# Mutating an antibody Fv against antibiotic biosynthesis monooxygenase

The target was antibiotic biosynthesis monooxygenase from a Syntrophomonadaceae bacterium.

Target sequence: MITVISELSLKPGKLSVFIEGWAEIVEEYRKEPACHAYNVFVDKNNENVCFMIGKWDDEQAYQNHLESPAYKRAYTYSIGWLTREPETVICRKVI

Starting Fv, numbered sequentially along each chain: VH: EVQLVESGGGVVQPGGSLRLSCVASGFTFSDSTMNWVRQAPGKGLEWVAFVKRSGSLKYYAESVRGRFTISRDDSKNTVFLQMDSLRPEDTAIYYCAKYDFNVDDDGSPKIFLHWGQGTLVTVSS VL: QSALTQPASVSGSPGQSITISCTGTSSDIGGGFIVSWYRQHPGEAPKAIIFDVSKRSSGISNRFSGSKFGNTASLTISGLQAEDEADYYCAAFYFGPPRLFGGGTKVTVL

Backbone model:
């Protein structure tokens, strides 16, 4: 089980519209058998920064997810809202 | 000015190993996604691998998965490609490439690769 | 693994316009993927000339223009000159760096 954290930096003032497009995407991700959880968070002190946090079976499952139609739609939707490349960290649980 | 200098190419027999290095300057290396792209003699461009900043995500072309390992050392502004179990079809010029993700003045994404000059790998018996 | 389709070669006389096609599918170029174009002179590394379908890289002549319609991106070179003789590659991506390349088009100036 791994946790994948992605940080998205949004253009100013775009949070609400951006998240509306993601609501359906999140539901599609949660239906994937290898996806154990997927949630979207906003930096409480910076509404231009979102964190997408997902739990996946393993790195291969996450790699397969990156090739999914849902991920491709999500990325294509998101790219025009961003000010820089998304940051992604693959984590293992240690506590 | 972005500069990328590849090294470590050479002649090796099938089944051998090589380690390529790419030293970067002219940008904040630790913030950048780095790539290897290869070009077989007389052929087109083939993406090989990338590594995101901090090494957080590594991704490989199917043709090299399990044989090649990309890595980075941010203290030396260097990205590496460890190539094991080399085959004749791995013969190519290997380019180091910096992924640029910027936003133009009109808000449009400016997304492309900056390329080094390449290093030649020849796999032959 | 599907590559983007380009003609193997295109030729034109000095002063003419030529167009290089880059055809994908509804799942990539037709699905809104960002397209970039690279020029490679013989013995040199590739150089980005067009990004985001139609935007010229810094220092690239306005004789170079890009467009997209349906599943096909196009690079047009107007006022063809001898120095335009090179190989041209399109690239597209759906996550991270451009990873889906066309096979390349050799441009010959007659």

Every structure and binding outcome here was computed, not measured.

## The CDR3 loops and CDR-H2

Trial 1 combined H:G107Y and L:F95Y (H: and L: mark the heavy and light chains; target residues have no prefix). The backbone of H:G107 had hydrogen-bonded to K11, while L:F95 rested against Y71 and Y75. Predicted binding was weaker, so the starting design remained the template, the best design so far. The variant could not be placed reliably, and neither mutation could be blamed individually.

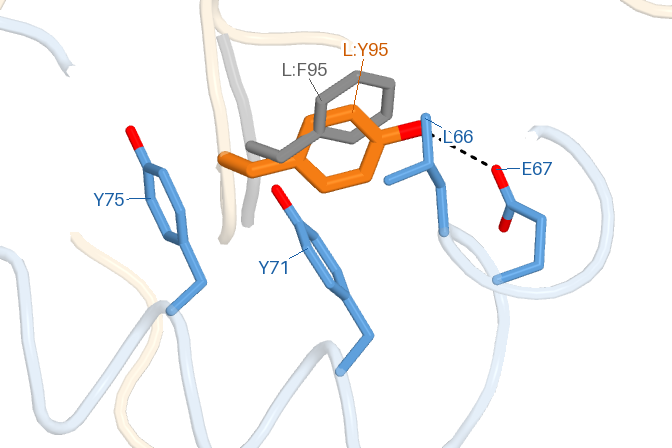
L:F95Y near L66, E67, Y71 and Y75, with the old side chain gray, the new one orange and target residues blue. Each close-up shows one of several predicted models, with close polar atoms joined by dashes; the description keeps to bonds found in a majority of the models.

Trial 2 made H:R53K. The arginine had lain against E87 and formed a salt bridge with it, close to the like charge of R84. The variant was predicted to bind worse. Its pose was uncertain, but positive charge alone apparently could not substitute for arginine.

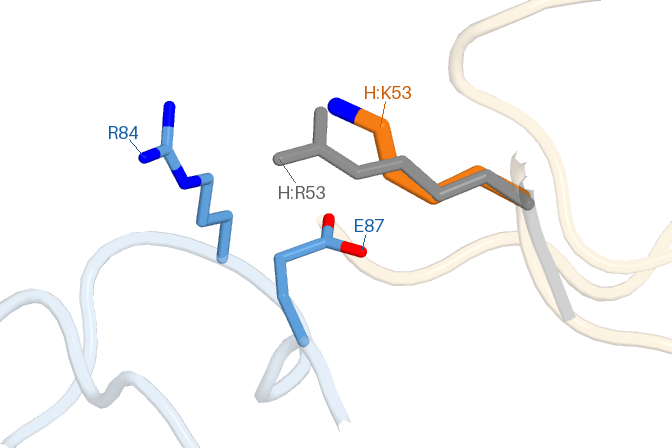
H:R53K beside target R84 and E87.

In trial 3, H:Y59K replaced a tyrosine that touched Q63 and hydrogen-bonded to E67. Predicted binding was reduced, and no dependable pose emerged. Lysine might have paired with E67, but any such attraction seemingly failed to repay the loss of the tyrosine.

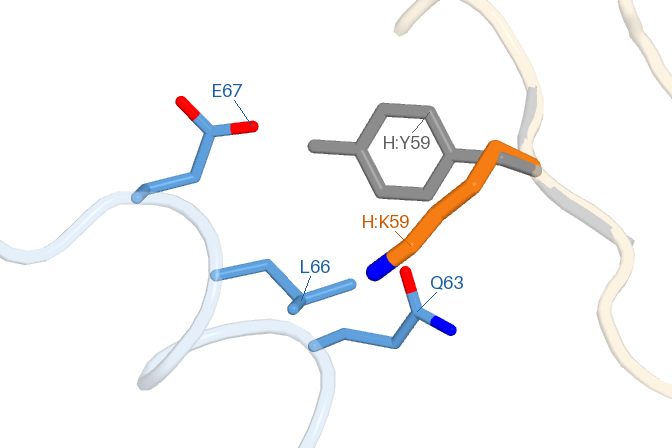
H:Y59K overlaid on the template's pose, near Q63, L66 and E67.

Trial 4 paired L:G31R with L:F95P. The glycine had only grazed T76, and the phenylalanine had contacted Y71 and Y75. Together the mutations were predicted to diminish binding. Without a trustworthy model, this trial could not separate the added bulk and charge from the lost ring.

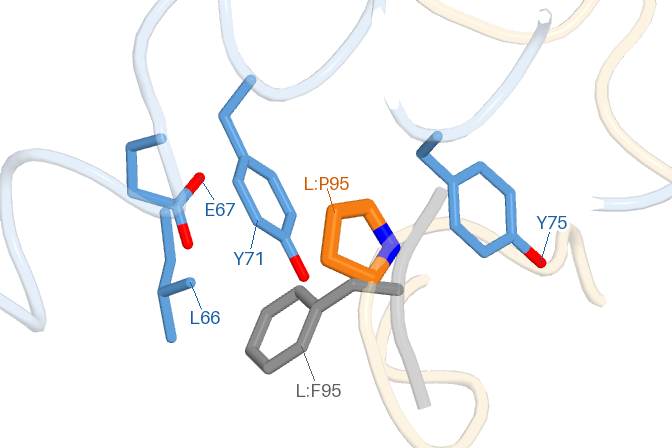
L:F95P with target L66, E67, Y71 and Y75.

Trial 5 used H:R53D to reverse the charge that bridged to E87 and sat near R84. This design was predicted to bind more weakly. Its contacts were unresolved, though aspartate plausibly traded repulsion from R84 for repulsion from E87.

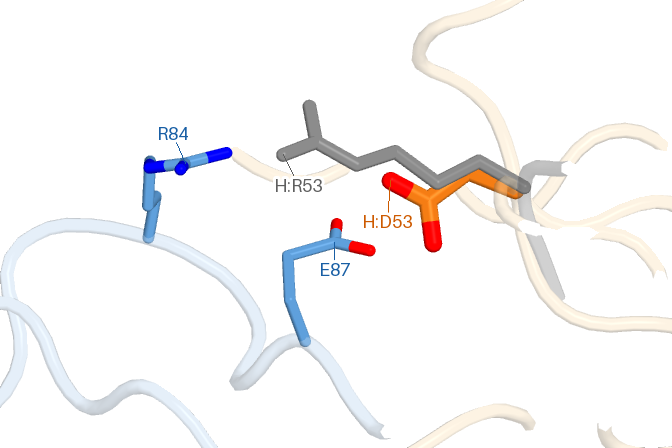
H:R53D superimposed on the template's pose, beside R84 and E87.

Trial 6 tested L:F95P alone, again removing the aromatic ring from Y71 and Y75. Predicted binding was essentially unchanged, and the template was kept. Proline still contacted both tyrosines, suggesting that a smaller nonpolar side chain sufficed. That pointed to L:G31R as the likely liability in trial 4, at least in that combination.

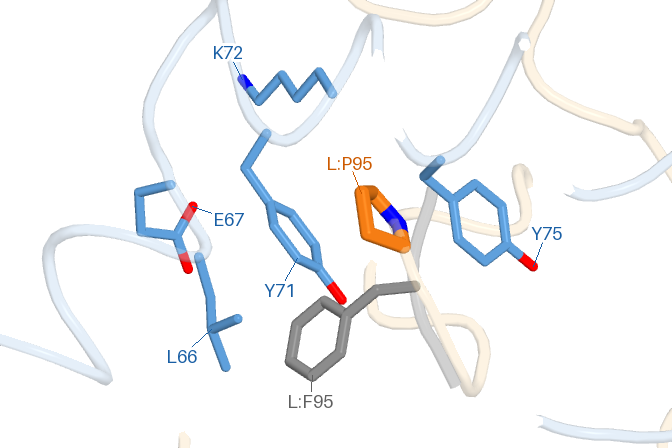
L:F95P among target L66, E67, Y71, K72 and Y75.

## CDR-H3 and the target loop around R84

Trial 7 introduced H:F101N where phenylalanine had lain across I79, R84 and E85. Predicted binding was weaker, with no convincing placement of the Fv. A short, polar amide probably could not cover I79 and the aliphatic parts of the two charged residues.

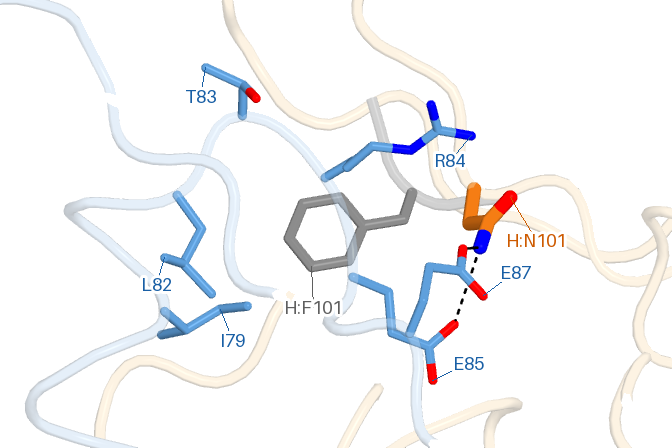
H:F101N near target I79, L82, T83, R84, E85 and E87.

Trial 8 tried H:F101M at the same contact with I79, R84 and E85. Methionine, too, was predicted to diminish binding. The geometry was uncertain, but since hydrophobicity was retained, the ring's broad, rigid face may have been what mattered.

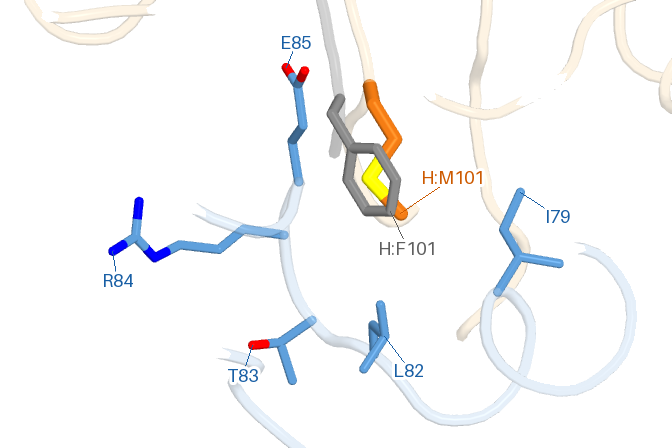
H:F101M alongside target I79 and L82 through E85.

## CDR-H2, the E87 strand and the Q63 helix

Trial 9 made H:R53Y, exchanging the arginine that paired with E87 near R84 for a neutral aromatic. Predicted binding was reduced. No reliable complex was obtained; presumably tyrosine gave up the salt bridge while still demanding room.

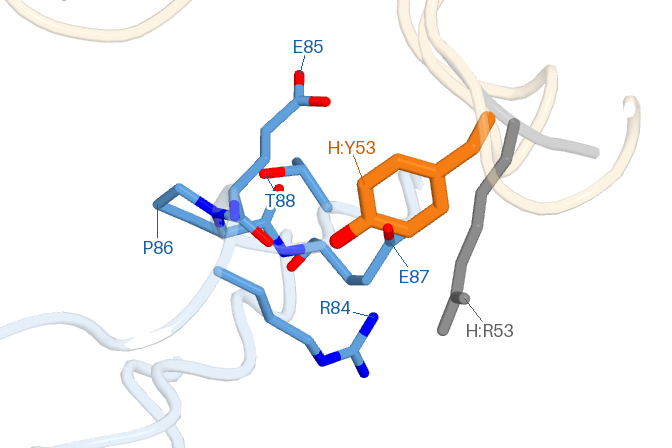
H:R53Y laid onto the template's pose, along target R84 through T88.

In trial 10, H:Y59R removed the tyrosine's contact with Q63 and its hydrogen bond to E67. The design was predicted to bind worse and had no well-defined pose. Taken with the lysine result, this suggested that long cations suited the position poorly despite the nearby glutamate.

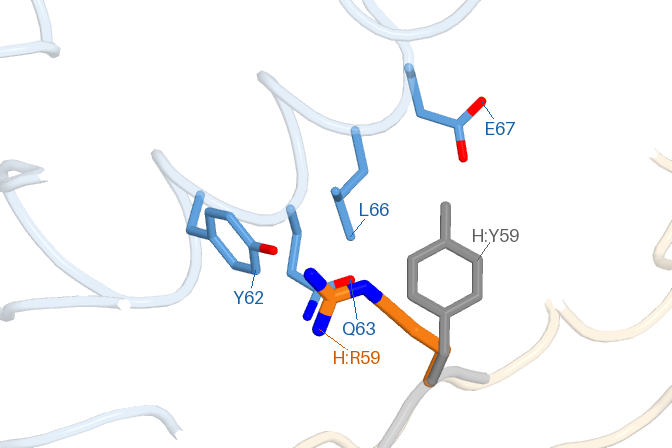
H:Y59R overlaid on the template's pose, near Y62, Q63, L66 and E67.

Trial 11 combined H:R53G and H:Y59M, replacing both the arginine bridged to E87 and the tyrosine against Q63 and E67. Predicted binding was stronger, and the double mutant became the template.

The backbones of H:G53 and H:S54 now hydrogen-bonded to E87, and H:K52 gained contact with E87 and T88, although H:S56 lost its hydrogen bond to the T88 backbone. H:M59 only brushed Q63, L66 and E67. Glycine may have let the loop settle against the strand in a way that lysine, aspartate and tyrosine could not, while also removing the repulsion from R84. Neither mutation was tested alone, however, so the credit belonged to the pair.

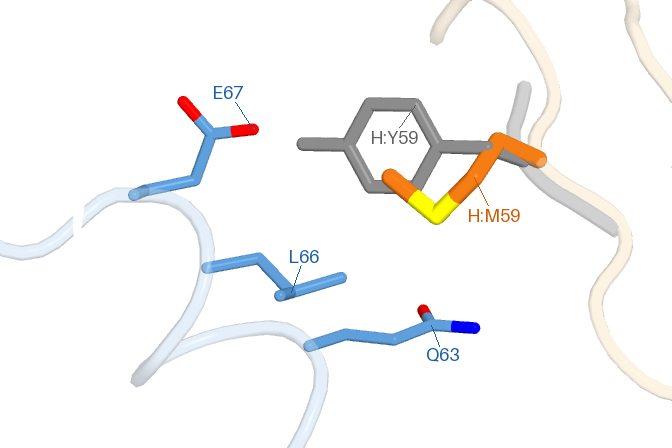
H:Y59M beside target Q63, L66 and E67.

Trial 12 added H:S56K to the new template, in which the serine touched V89 and hydrogen-bonded to the I90 backbone. Predicted binding was much weaker. The variant's position could not be established, but a long, charged side chain likely did not fit so close to the strand.

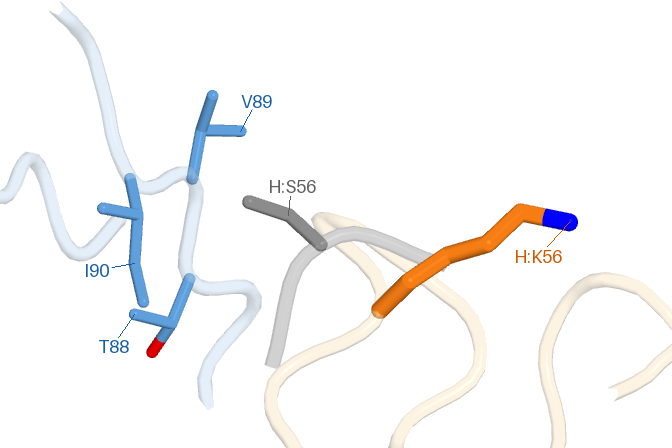
H:S56K next to target T88, V89 and I90.

## The heavy-chain loops along R84 to I90

Trial 13 made H:D31Y in CDR-H1, where aspartate had made only glancing contact with R84 and E85. The mutant was predicted to bind more weakly. Tyrosine remained just as peripheral, and H:F101 lost contact with T83. Removing a negative charge near R84 may have contributed, though the contacts offered no clear explanation.

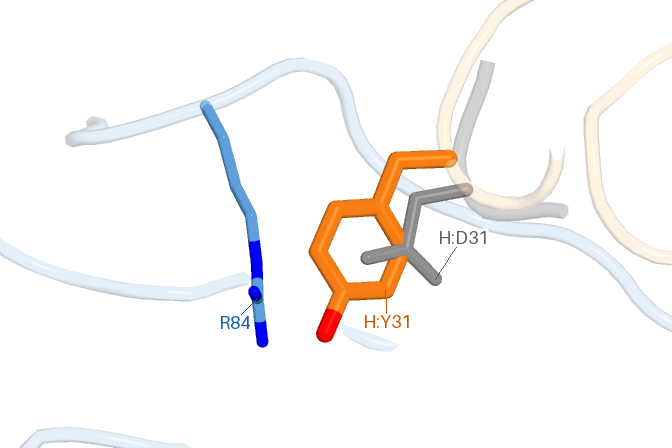
H:D31Y near target R84.

In trial 14, H:L57H replaced a leucine that leaned on T88. Predicted binding was sharply reduced, leaving no credible pose. With Y62, L66 and I90 nearby, the site probably favored an aliphatic side chain over a polar ring.

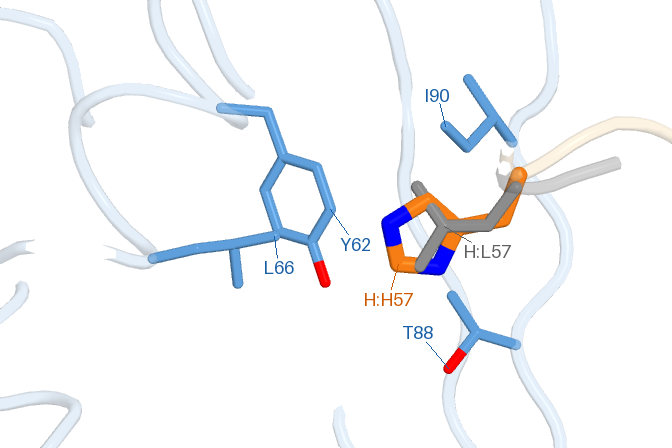
H:L57H among target Y62, L66, T88 and I90.

Trial 15 made H:Y99R in CDR-H3, where tyrosine had rested against E85. This design was predicted to bind far more tightly and became the template. H:R99 formed a salt bridge with E85, joining H:K52 and H:T33 around that carboxylate. Elsewhere, H:L57 gained contact with Y62 and L66, and H:P109 took over from H:I111 against I79. L:Y94 lost its hydrogen bond to E67, and L:F95 its contact with L66. Giving E85 another charged partner was the likeliest source of the gain, perhaps helped by the repacking.

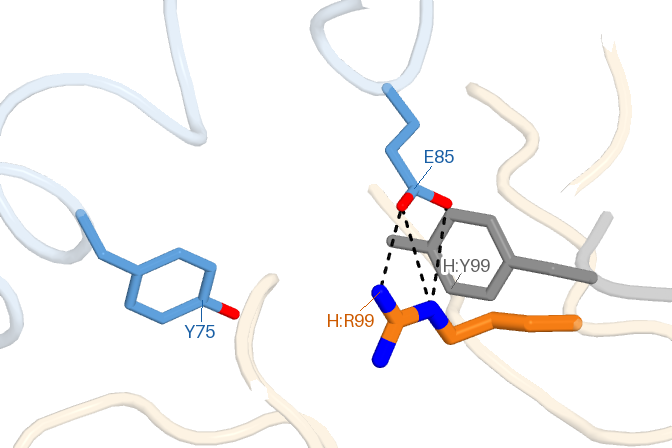
H:Y99R with target Y75 and E85.

## The whole interface

The best design carried H:R53G, H:Y59M and H:Y99R. Its interface was modelled with confidence, and it was predicted to bind far better than the starting Fv.

Final sequence: VH: EVQLVESGGGVVQPGGSLRLSCVASGFTFSDSTMNWVRQAPGKGLEWVAFVKGSGSLKMYAESVRGRFTISRDDSKNTVFLQMDSLRPEDTAIYYCAKRDFNVDDDGSPKIFLHWGQGTLVTVSS VL: QSALTQPASVSGSPGQSITISCTGTSSDIGGGFIVSWYRQHPGEAPKAIIFDVSKRSSGISNRFSGSKFGNTASLTISGLQAEDEADYYCAAFYFGPPRLFGGGTKVTVL

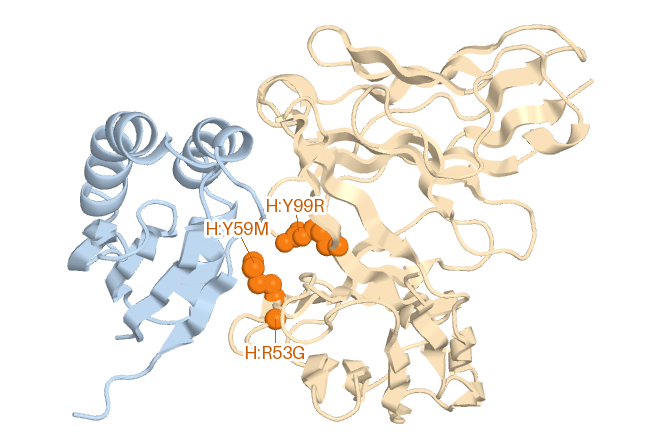
The final complex, with the target pale blue, the binder pale orange and side chains that differ from the start as orange spheres.

The predictions favored a binder that surrounded target E85 with positive charges at H:K52 and H:R99 and a hydroxyl at H:T33, with the aromatic H:F101 covering I79 and the neighboring loop. Along the E87 to I90 strand, they favored small hydrogen-bonding residues at H:S54 and H:S56 and an aliphatic H:L57. H:G53 and the uncharged H:M59 were favored as a pair. Against Y71 and Y75, L:F95 tolerated proline in the starting design.

The changes to avoid, on these predictions, were lysine or arginine in place of H:Y59, lysine for H:S56, histidine for H:L57, and loss of the H:F101 ring. Lysine, aspartate and tyrosine were all poor replacements for H:R53, and added bulk was unhelpful at H:D31 and probably at L:G31. A nearby glutamate was not reason enough to add positive charge: arginine was predicted to boost binding when it replaced H:Y99 beside E85, but to diminish it when it replaced H:Y59 beside E67.